The target was the NrtR DNA-binding winged helix domain-containing protein from Iodobacter.

Target sequence: MMPIFCLPERFTIAQLKSVTEAIIEKPVQRKSLMHRIEVSSIFNISDEKISSGGRLAQLYSLKPGADLMNFERNLSS

Starting minibinder sequence: SKKVKELFKQALAEIAPLNPPGAIIIAIVMEYITDEPDFDDKKVFTRIADKLEKVIENSVKKDDDLSDKEKKEIIKKIKKIFKKLKKAFDKLN

Co-folded model of the target and the binder:
């Protein structure tokens, strides 16, 4: 197992899931995490994808100039 | 609990200018701790806070746009933020 104890500026759902699971020590469902990210207004879905295990994985990042205080508010709703 | 969520919101605000990926992680973790009673336990809280700190420090260490001096200064600030977070949690008891 390759625990990832960092998050890059551009990340896949798999990377975010792995880091989150390492922190809370509980399983996190990929679909639930994707939903939280995709309903948020502060993330970009990059046109760039990265090869992972022979499949393309979607990259995500913060929108330029995103207000992280608004990020917290969007998650709370 | 909502009090624990408020502590993480304060840490998020302080981490965001230092390491934006770290702020993302704090926000996601907050989503999972909001309705979980386990996270009001000091032992569980401290473990999560320490792991958050480690992840954020590692993210700073891998940032190629930062000099070694800048990395050290940012990591010192991160350690101080998390020390303050844990102190504030102790006051909830």
């Amino acid at each position: 197992m390759m625990p990832i104890f960092c998050l890059p500026e551009r990340f896949t759902i798999a990377q975010l899931k792995s880091v989150t699971e390492a922190i809370i020590e509980k399983p996190v469902q990929r679909k639930s995490l994707m939903h939280r990210i995709e309903v948020s207004s502060i993330f970009n879905i990059s046109d760039e994808k990265i090869s992972s295990g022979g499949r393309l994985a979607q990259l995500y990042s913060l929108k330029p100039g995103a207000d992280l205080m608004n990020f917290e508010r969007n998650l709370s709703s | 609990s909502k009090k624990v969520k408020e502590l993480f919101k304060q840490a998020l605000a302080e981490i965001a200018p230092l390491n934006p990926p770290g702020a993302i992680i704090i926000a996601i973790v907050m989503e999972y701790i909001t309705d979980e009673p386990d996270f009001d336990d000091k032992k569980v809280f401290t473990r999560i806070a320490d792991k958050l700190e480690k992840v954020i420090e590692n993210s700073v260490k891998k940032d190629d746009d930062l000099s070694d001096k800048e990395k050290k200064e940012i990591i010192k600030k991160i350690k101080k933020i998390f020390k303050k977070l844990k102190k504030a949690f102790d006051k909830l008891n």

Nothing was tested in the laboratory; all structures and effects on binding were computed.

With A23R and R47P, the binder was predicted to hold the target less firmly than the starting design, which remained the incumbent. In binder helix 2, Arg23 kept alanine's contact with target Leu68 and added Leu62. In helix 3, Pro47 gave up arginine's salt bridge to target Glu25. Proline may also have disturbed the helix, but neither mutation was tested alone.

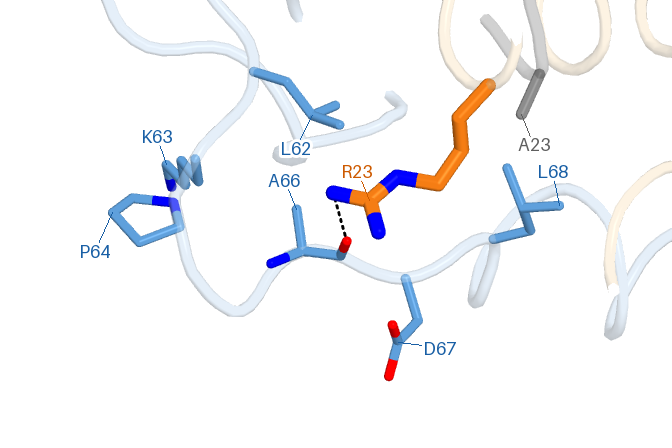
A23R near target Leu62 and Leu68, with the old side chain gray, the new one orange and target residues blue. In every panel, a dashed line is a polar contact in that particular model; the text goes by what most predictions agree on, which may be fewer bonds.

A27S and E36A were evaluated next, and this variant was predicted to bind about as strongly as the incumbent, which was kept. Binder Ser27 lay against target Phe71 as alanine had. Loop residue Ala36 lost glutamate's salt bridge to target Lys26, suggesting that this pairing contributed little.

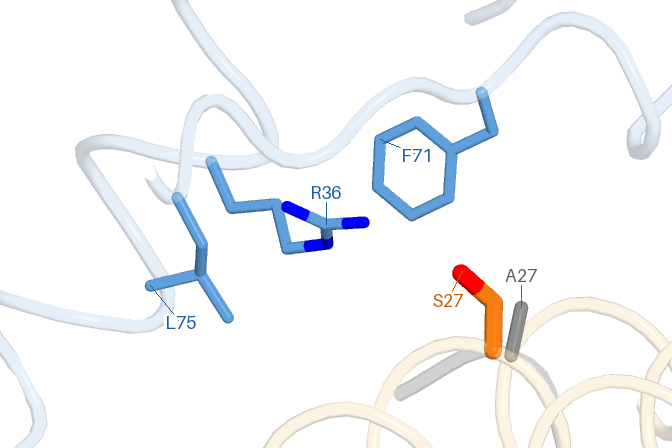
A27S with target Arg36, Phe71 and Leu75.

The variant carrying L12I and R47Q was modelled to associate about as readily as the incumbent and was not adopted. In binder helix 1, Ile12 preserved the nonpolar contact with target Leu68. Gln47 dropped the salt bridge to target Glu25, which thus seemed dispensable, although a new one between binder Asp35 and target Arg36 may have compensated.

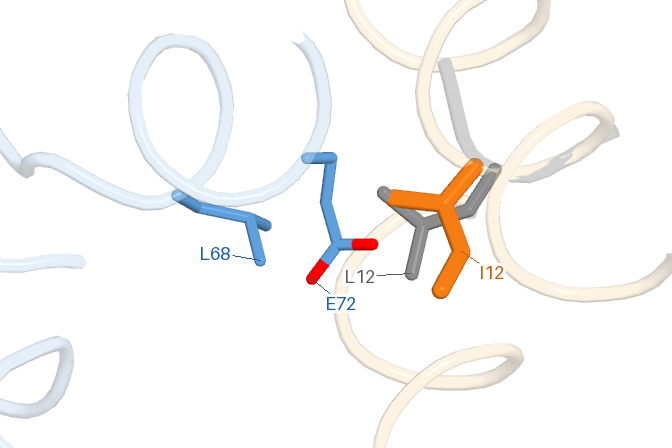
L12I beside target Leu68 and Glu72.

With A16I and I28F in place, the binder was expected to bind better, and it became the incumbent. Binder Ala16 had only grazed target Leu68, whereas isoleucine rested on both Leu68 and Met69. In helix 2, Ile28 had touched target Leu16, Thr20 and Leu33; phenylalanine left Thr20 but extended to Arg36, Ile37, Phe43 and Phe71. Both larger side chains plausibly covered more hydrophobic surface.

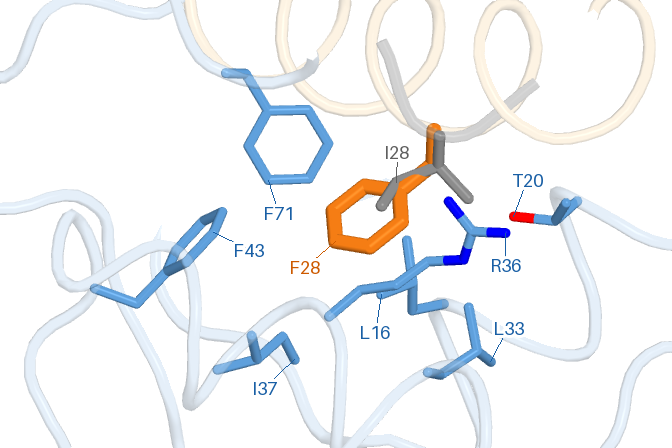
I28F among target Leu16, Leu33, Ile37, Phe43 and Phe71.

Following K9M and S59Y, predicted affinity was far lower, and the incumbent stood. Binder Lys9 had contacted target Met69 and formed a salt bridge with Glu72; methionine lay on Leu75 and Ser76 instead. Binder Tyr59 gained a hydrogen bond to the backbone of target Leu7, which serine had scarcely reached. Binder Ala13 and Ile16 also lost target Met69, suggesting that helix 1 had shifted.

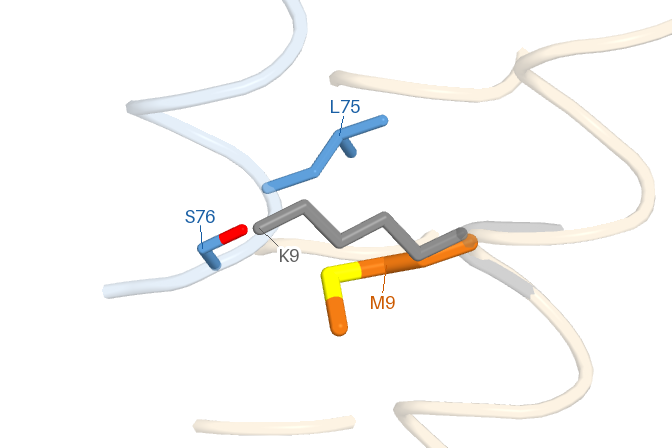
K9M near target Leu75 and Ser76, with the old binder superposed on the new pose.

Given F28W and K51H, computed binding dropped, and the variant was set aside. Binder Trp28 hydrogen-bonded to target Thr20 and reached Ile42 but lost Phe71. His51 gained target Phe5 and a hydrogen bond to the Ile23 backbone while giving up lysine's salt bridge to Glu25. Helix 1 again left target Met69, perhaps because the bulkier ring displaced the binder.

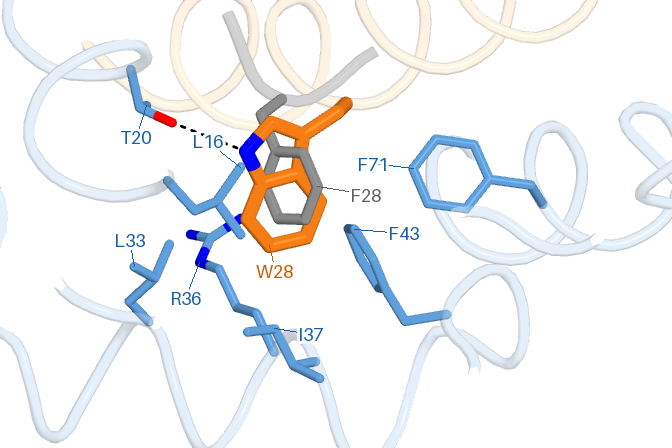
F28W among target Thr20, Leu33, Phe43 and Phe71.

With F28R and D35M, the binder was predicted to hold the target far less firmly, so the incumbent remained. No reliable complex emerged. Methionine removed the salt bridge from binder Asp35 to target Arg36, but the likelier cause was the charge that arginine brought to the hydrophobic pocket around target Leu16, Leu33 and Phe43.

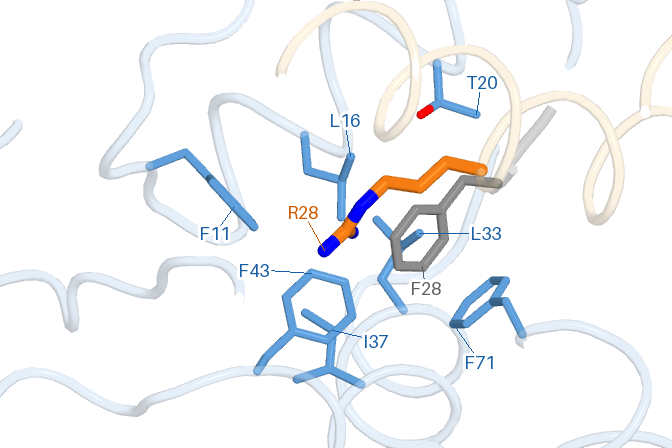
F28R, superposed on the earlier design's pose, among target Leu16, Leu33 and Phe43.

V29A and E36P were then evaluated; the variant was predicted to bind far more weakly and was discarded. Its placement on the target was uncertain. Binder Val29 had sat against target Ile23 and Ile24, which alanine would cover poorly. Binder Glu36 had no stable contact in the incumbent, though proline could have distorted its loop.

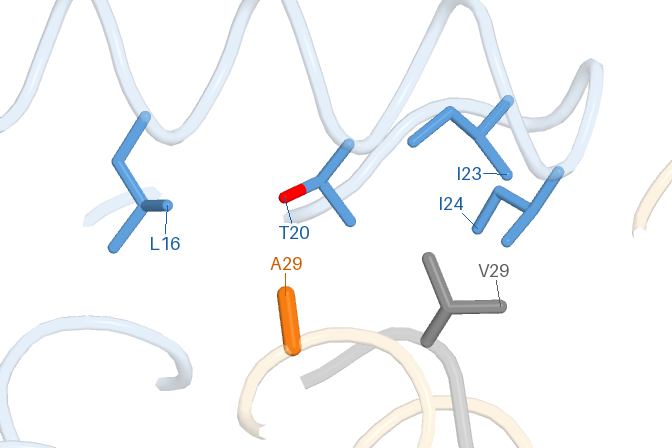
V29A near target Ile23 and Ile24.

The I48N and K51D variant was modelled to associate far less readily, without a credible bound arrangement, and was not retained. Binder Ile48 had only brushed target Ile23. Binder Lys51 had hydrogen-bonded to the backbone of target Ala22 and paired with Glu25. Aspartate could do neither and would probably repel that glutamate.

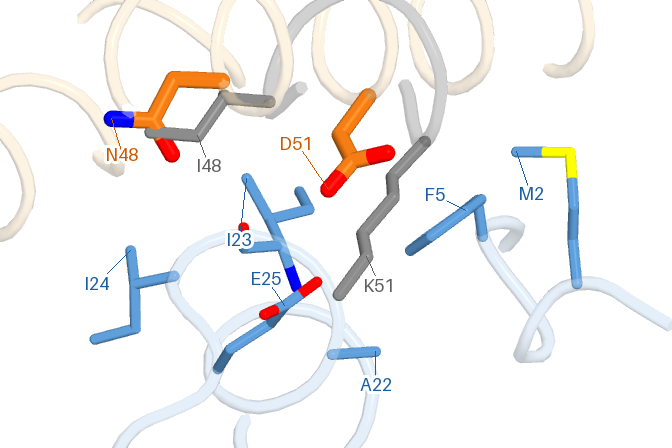
K51D and I48N near target Ala22, Ile23 and Glu25.

With E31S and K51R in place, the binder was expected to bind better and replaced the incumbent. Binder Glu31 had formed a salt bridge with target Arg36 but lay close to the like-charged Glu72. Serine hydrogen-bonded to Arg36 instead, presumably relieving that repulsion. Binder Arg51 kept the salt bridge to target Glu25, and its hydrogen bond moved from the Ala22 backbone to that of Ile23. Either mutation could have produced the gain.

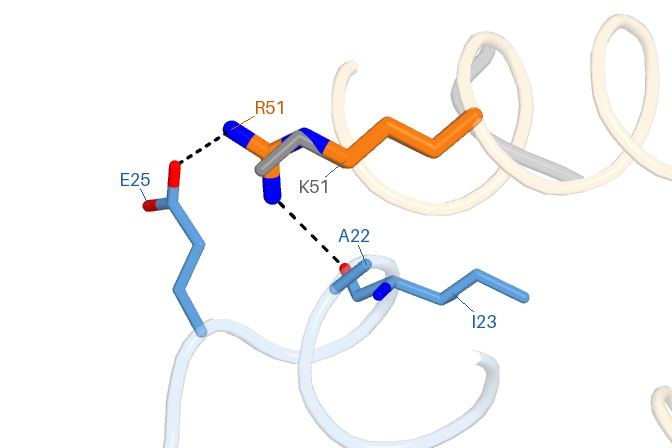
K51R with target Ala22, Ile23 and Glu25.

Following K5Q and F28K, predicted affinity was much lower, and the incumbent was kept. The complex could not be modelled with confidence. Binder Lys5 had made only glancing contact with target Glu72 and Ser76, so the loss more likely came from putting a charge where Phe28 had met target Leu16, Leu33 and Phe71.

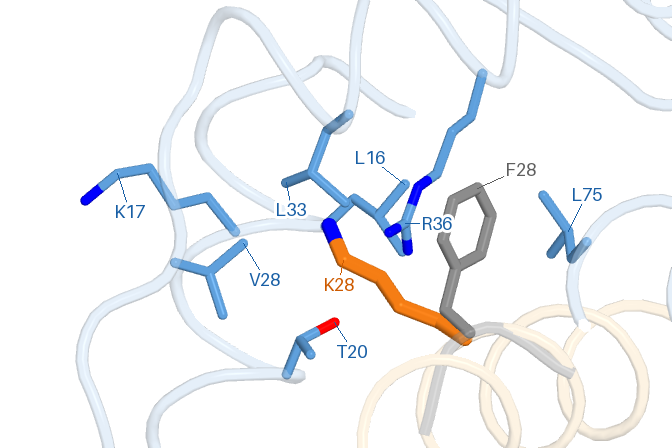
F28K, superposed on the earlier design's pose, near target Leu16, Leu33 and Arg36.

Given I24K and R51K, computed binding fell sharply, no dependable pose was found, and the variant was dropped. Lysine had already served at binder position 51, which pointed to I24K. Binder Ile24 had nestled among target Leu7, Phe11, Phe43 and Leu62, a nonpolar patch ill suited to a charge.

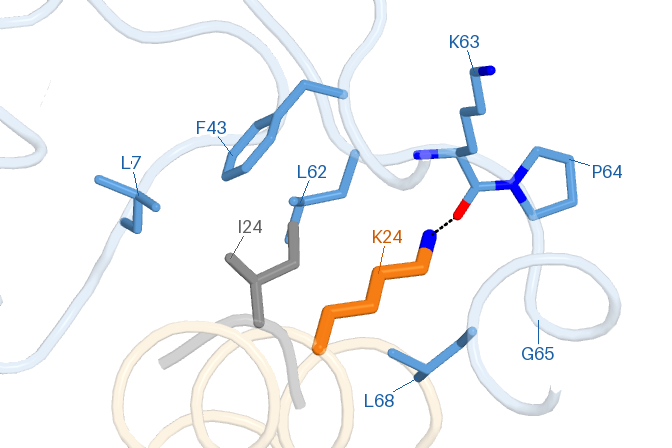
I24K near target Leu7, Phe43 and Leu62.

With A13K and N58I, the binder was predicted to hold the target more firmly, and both mutations were carried forward. Binder Lys13 touched target Met69, as alanine had. In helix 3, Ile58 traded asparagine's contact with target Ile4 and hydrogen bond to the Phe5 backbone for packing against Cys6. Binder Lys5 also gained a salt bridge to target Glu72, but other contacts were lost, and no single cause was evident.

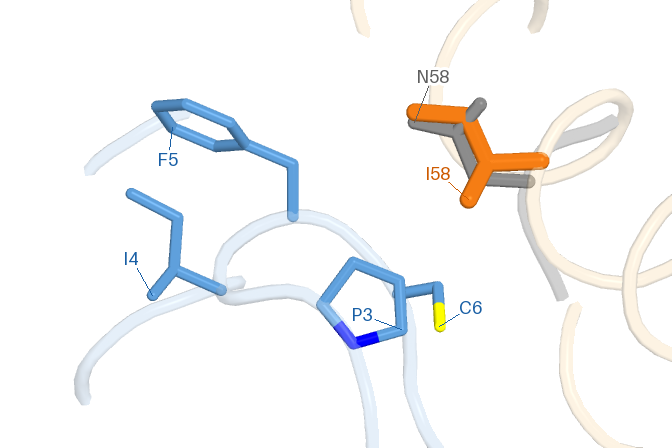
N58I beside target Ile4, Phe5 and Cys6.

K9P and F28A were evaluated together; the variant was predicted to bind far more weakly, leaving the incumbent in place. Binder Ala28 still touched target Leu16 and Phe71 but no longer Leu33, Arg36, Ile37 or Phe43, probably leaving the pocket underfilled. Binder Pro9 kept target Met69 but may have bent helix 1, where Ile16 lost that same contact.

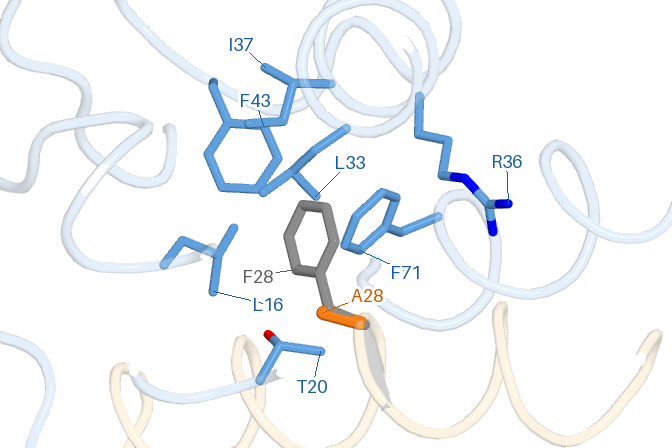
F28A among target Leu16, Leu33, Phe43 and Phe71.

The F28I and V29Y variant was modelled to associate far less readily and was not taken further. Binder Ile28, restoring the starting residue, reached only target Leu16 and Phe71. Binder Tyr29 retained target Ile24 but lost Ile23, and binder Tyr32 parted from target Ile24 and Ser32. Poorer pocket filling and crowding by the new tyrosine may both have contributed.

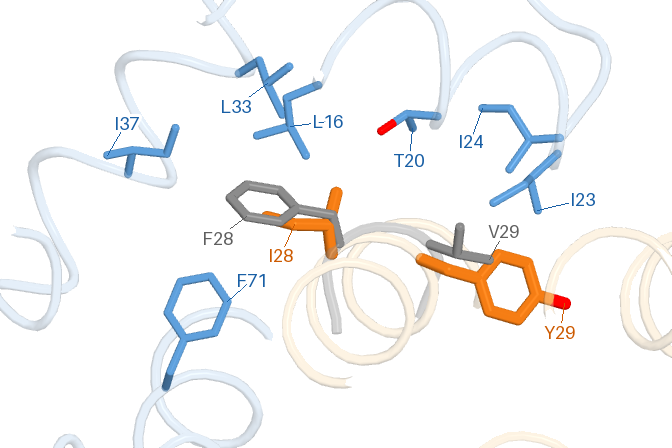
F28I and V29Y near target Leu16, Ile23, Ile24 and Phe71.

With K9R and L12I in place, the binder was expected to bind about as well as the incumbent, which was retained. Both binder positions kept target Met69, while Arg9 added a salt bridge to Glu72 and Ile12 added contact with Leu68. These conservative changes made new contacts without apparent benefit.

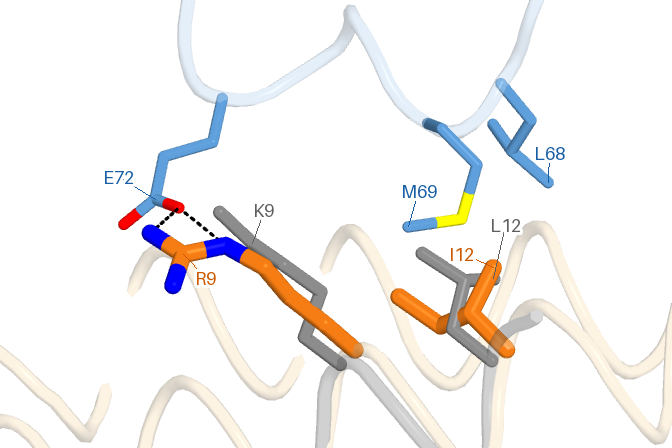
K9R and L12I with target Leu68, Met69 and Glu72.

The best design overall carried A13K, A16I, I28F, E31S, K51R and N58I. It had a confidently modelled interface and was predicted to bind far better than the starting design.

Final sequence: SKKVKELFKQALKEIIPLNPPGAIIIAFVMSYITDEPDFDDKKVFTRIADRLEKVIEISVKKDDDLSDKEKKEIIKKIKKIFKKLKKAFDKLN

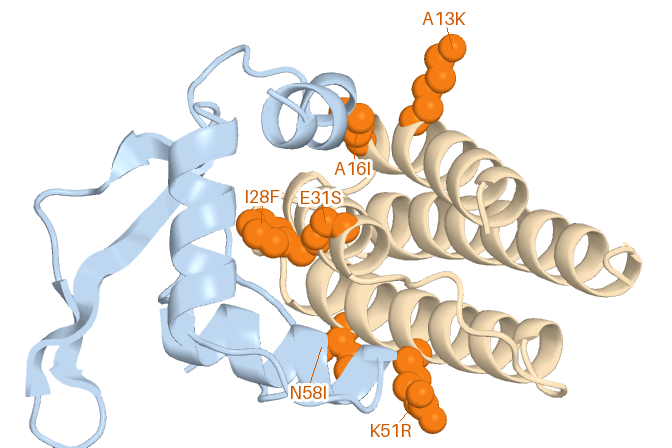
The final complex, with the target pale blue, the binder pale orange and side chains differing from the start as orange spheres.

The predictions favored a hydrophobic core on binder helix 2, although paired mutations left individual roles inferred. Position 28 was best served by phenylalanine, filling the pocket of target Leu16, Leu33, Ile37, Phe43 and Phe71; variants with smaller, bulkier or charged residues there fared worse. Binder Ile24 supplied a nonpolar side chain for target Leu7 and Phe43, and binder Val29 a compact one for target Ile23 and Ile24. Binder Tyr32, never mutated, covered target Thr20 through Arg36.

Around this core, the favored designs placed binder Ile16 on target Leu68 and Met69, binder Ile58 on target Cys6, a small neutral hydrogen-bonding residue at position 31 by target Arg36, and a long positive side chain at position 51 by target Glu25. Salt bridges from binder positions 9, 36 and 47 appeared optional. The predictions argued against charges at positions 24 and 28, an acid facing target Glu25, and changes that drew helix 1 off target Met69; every proline-containing variant also fared worse.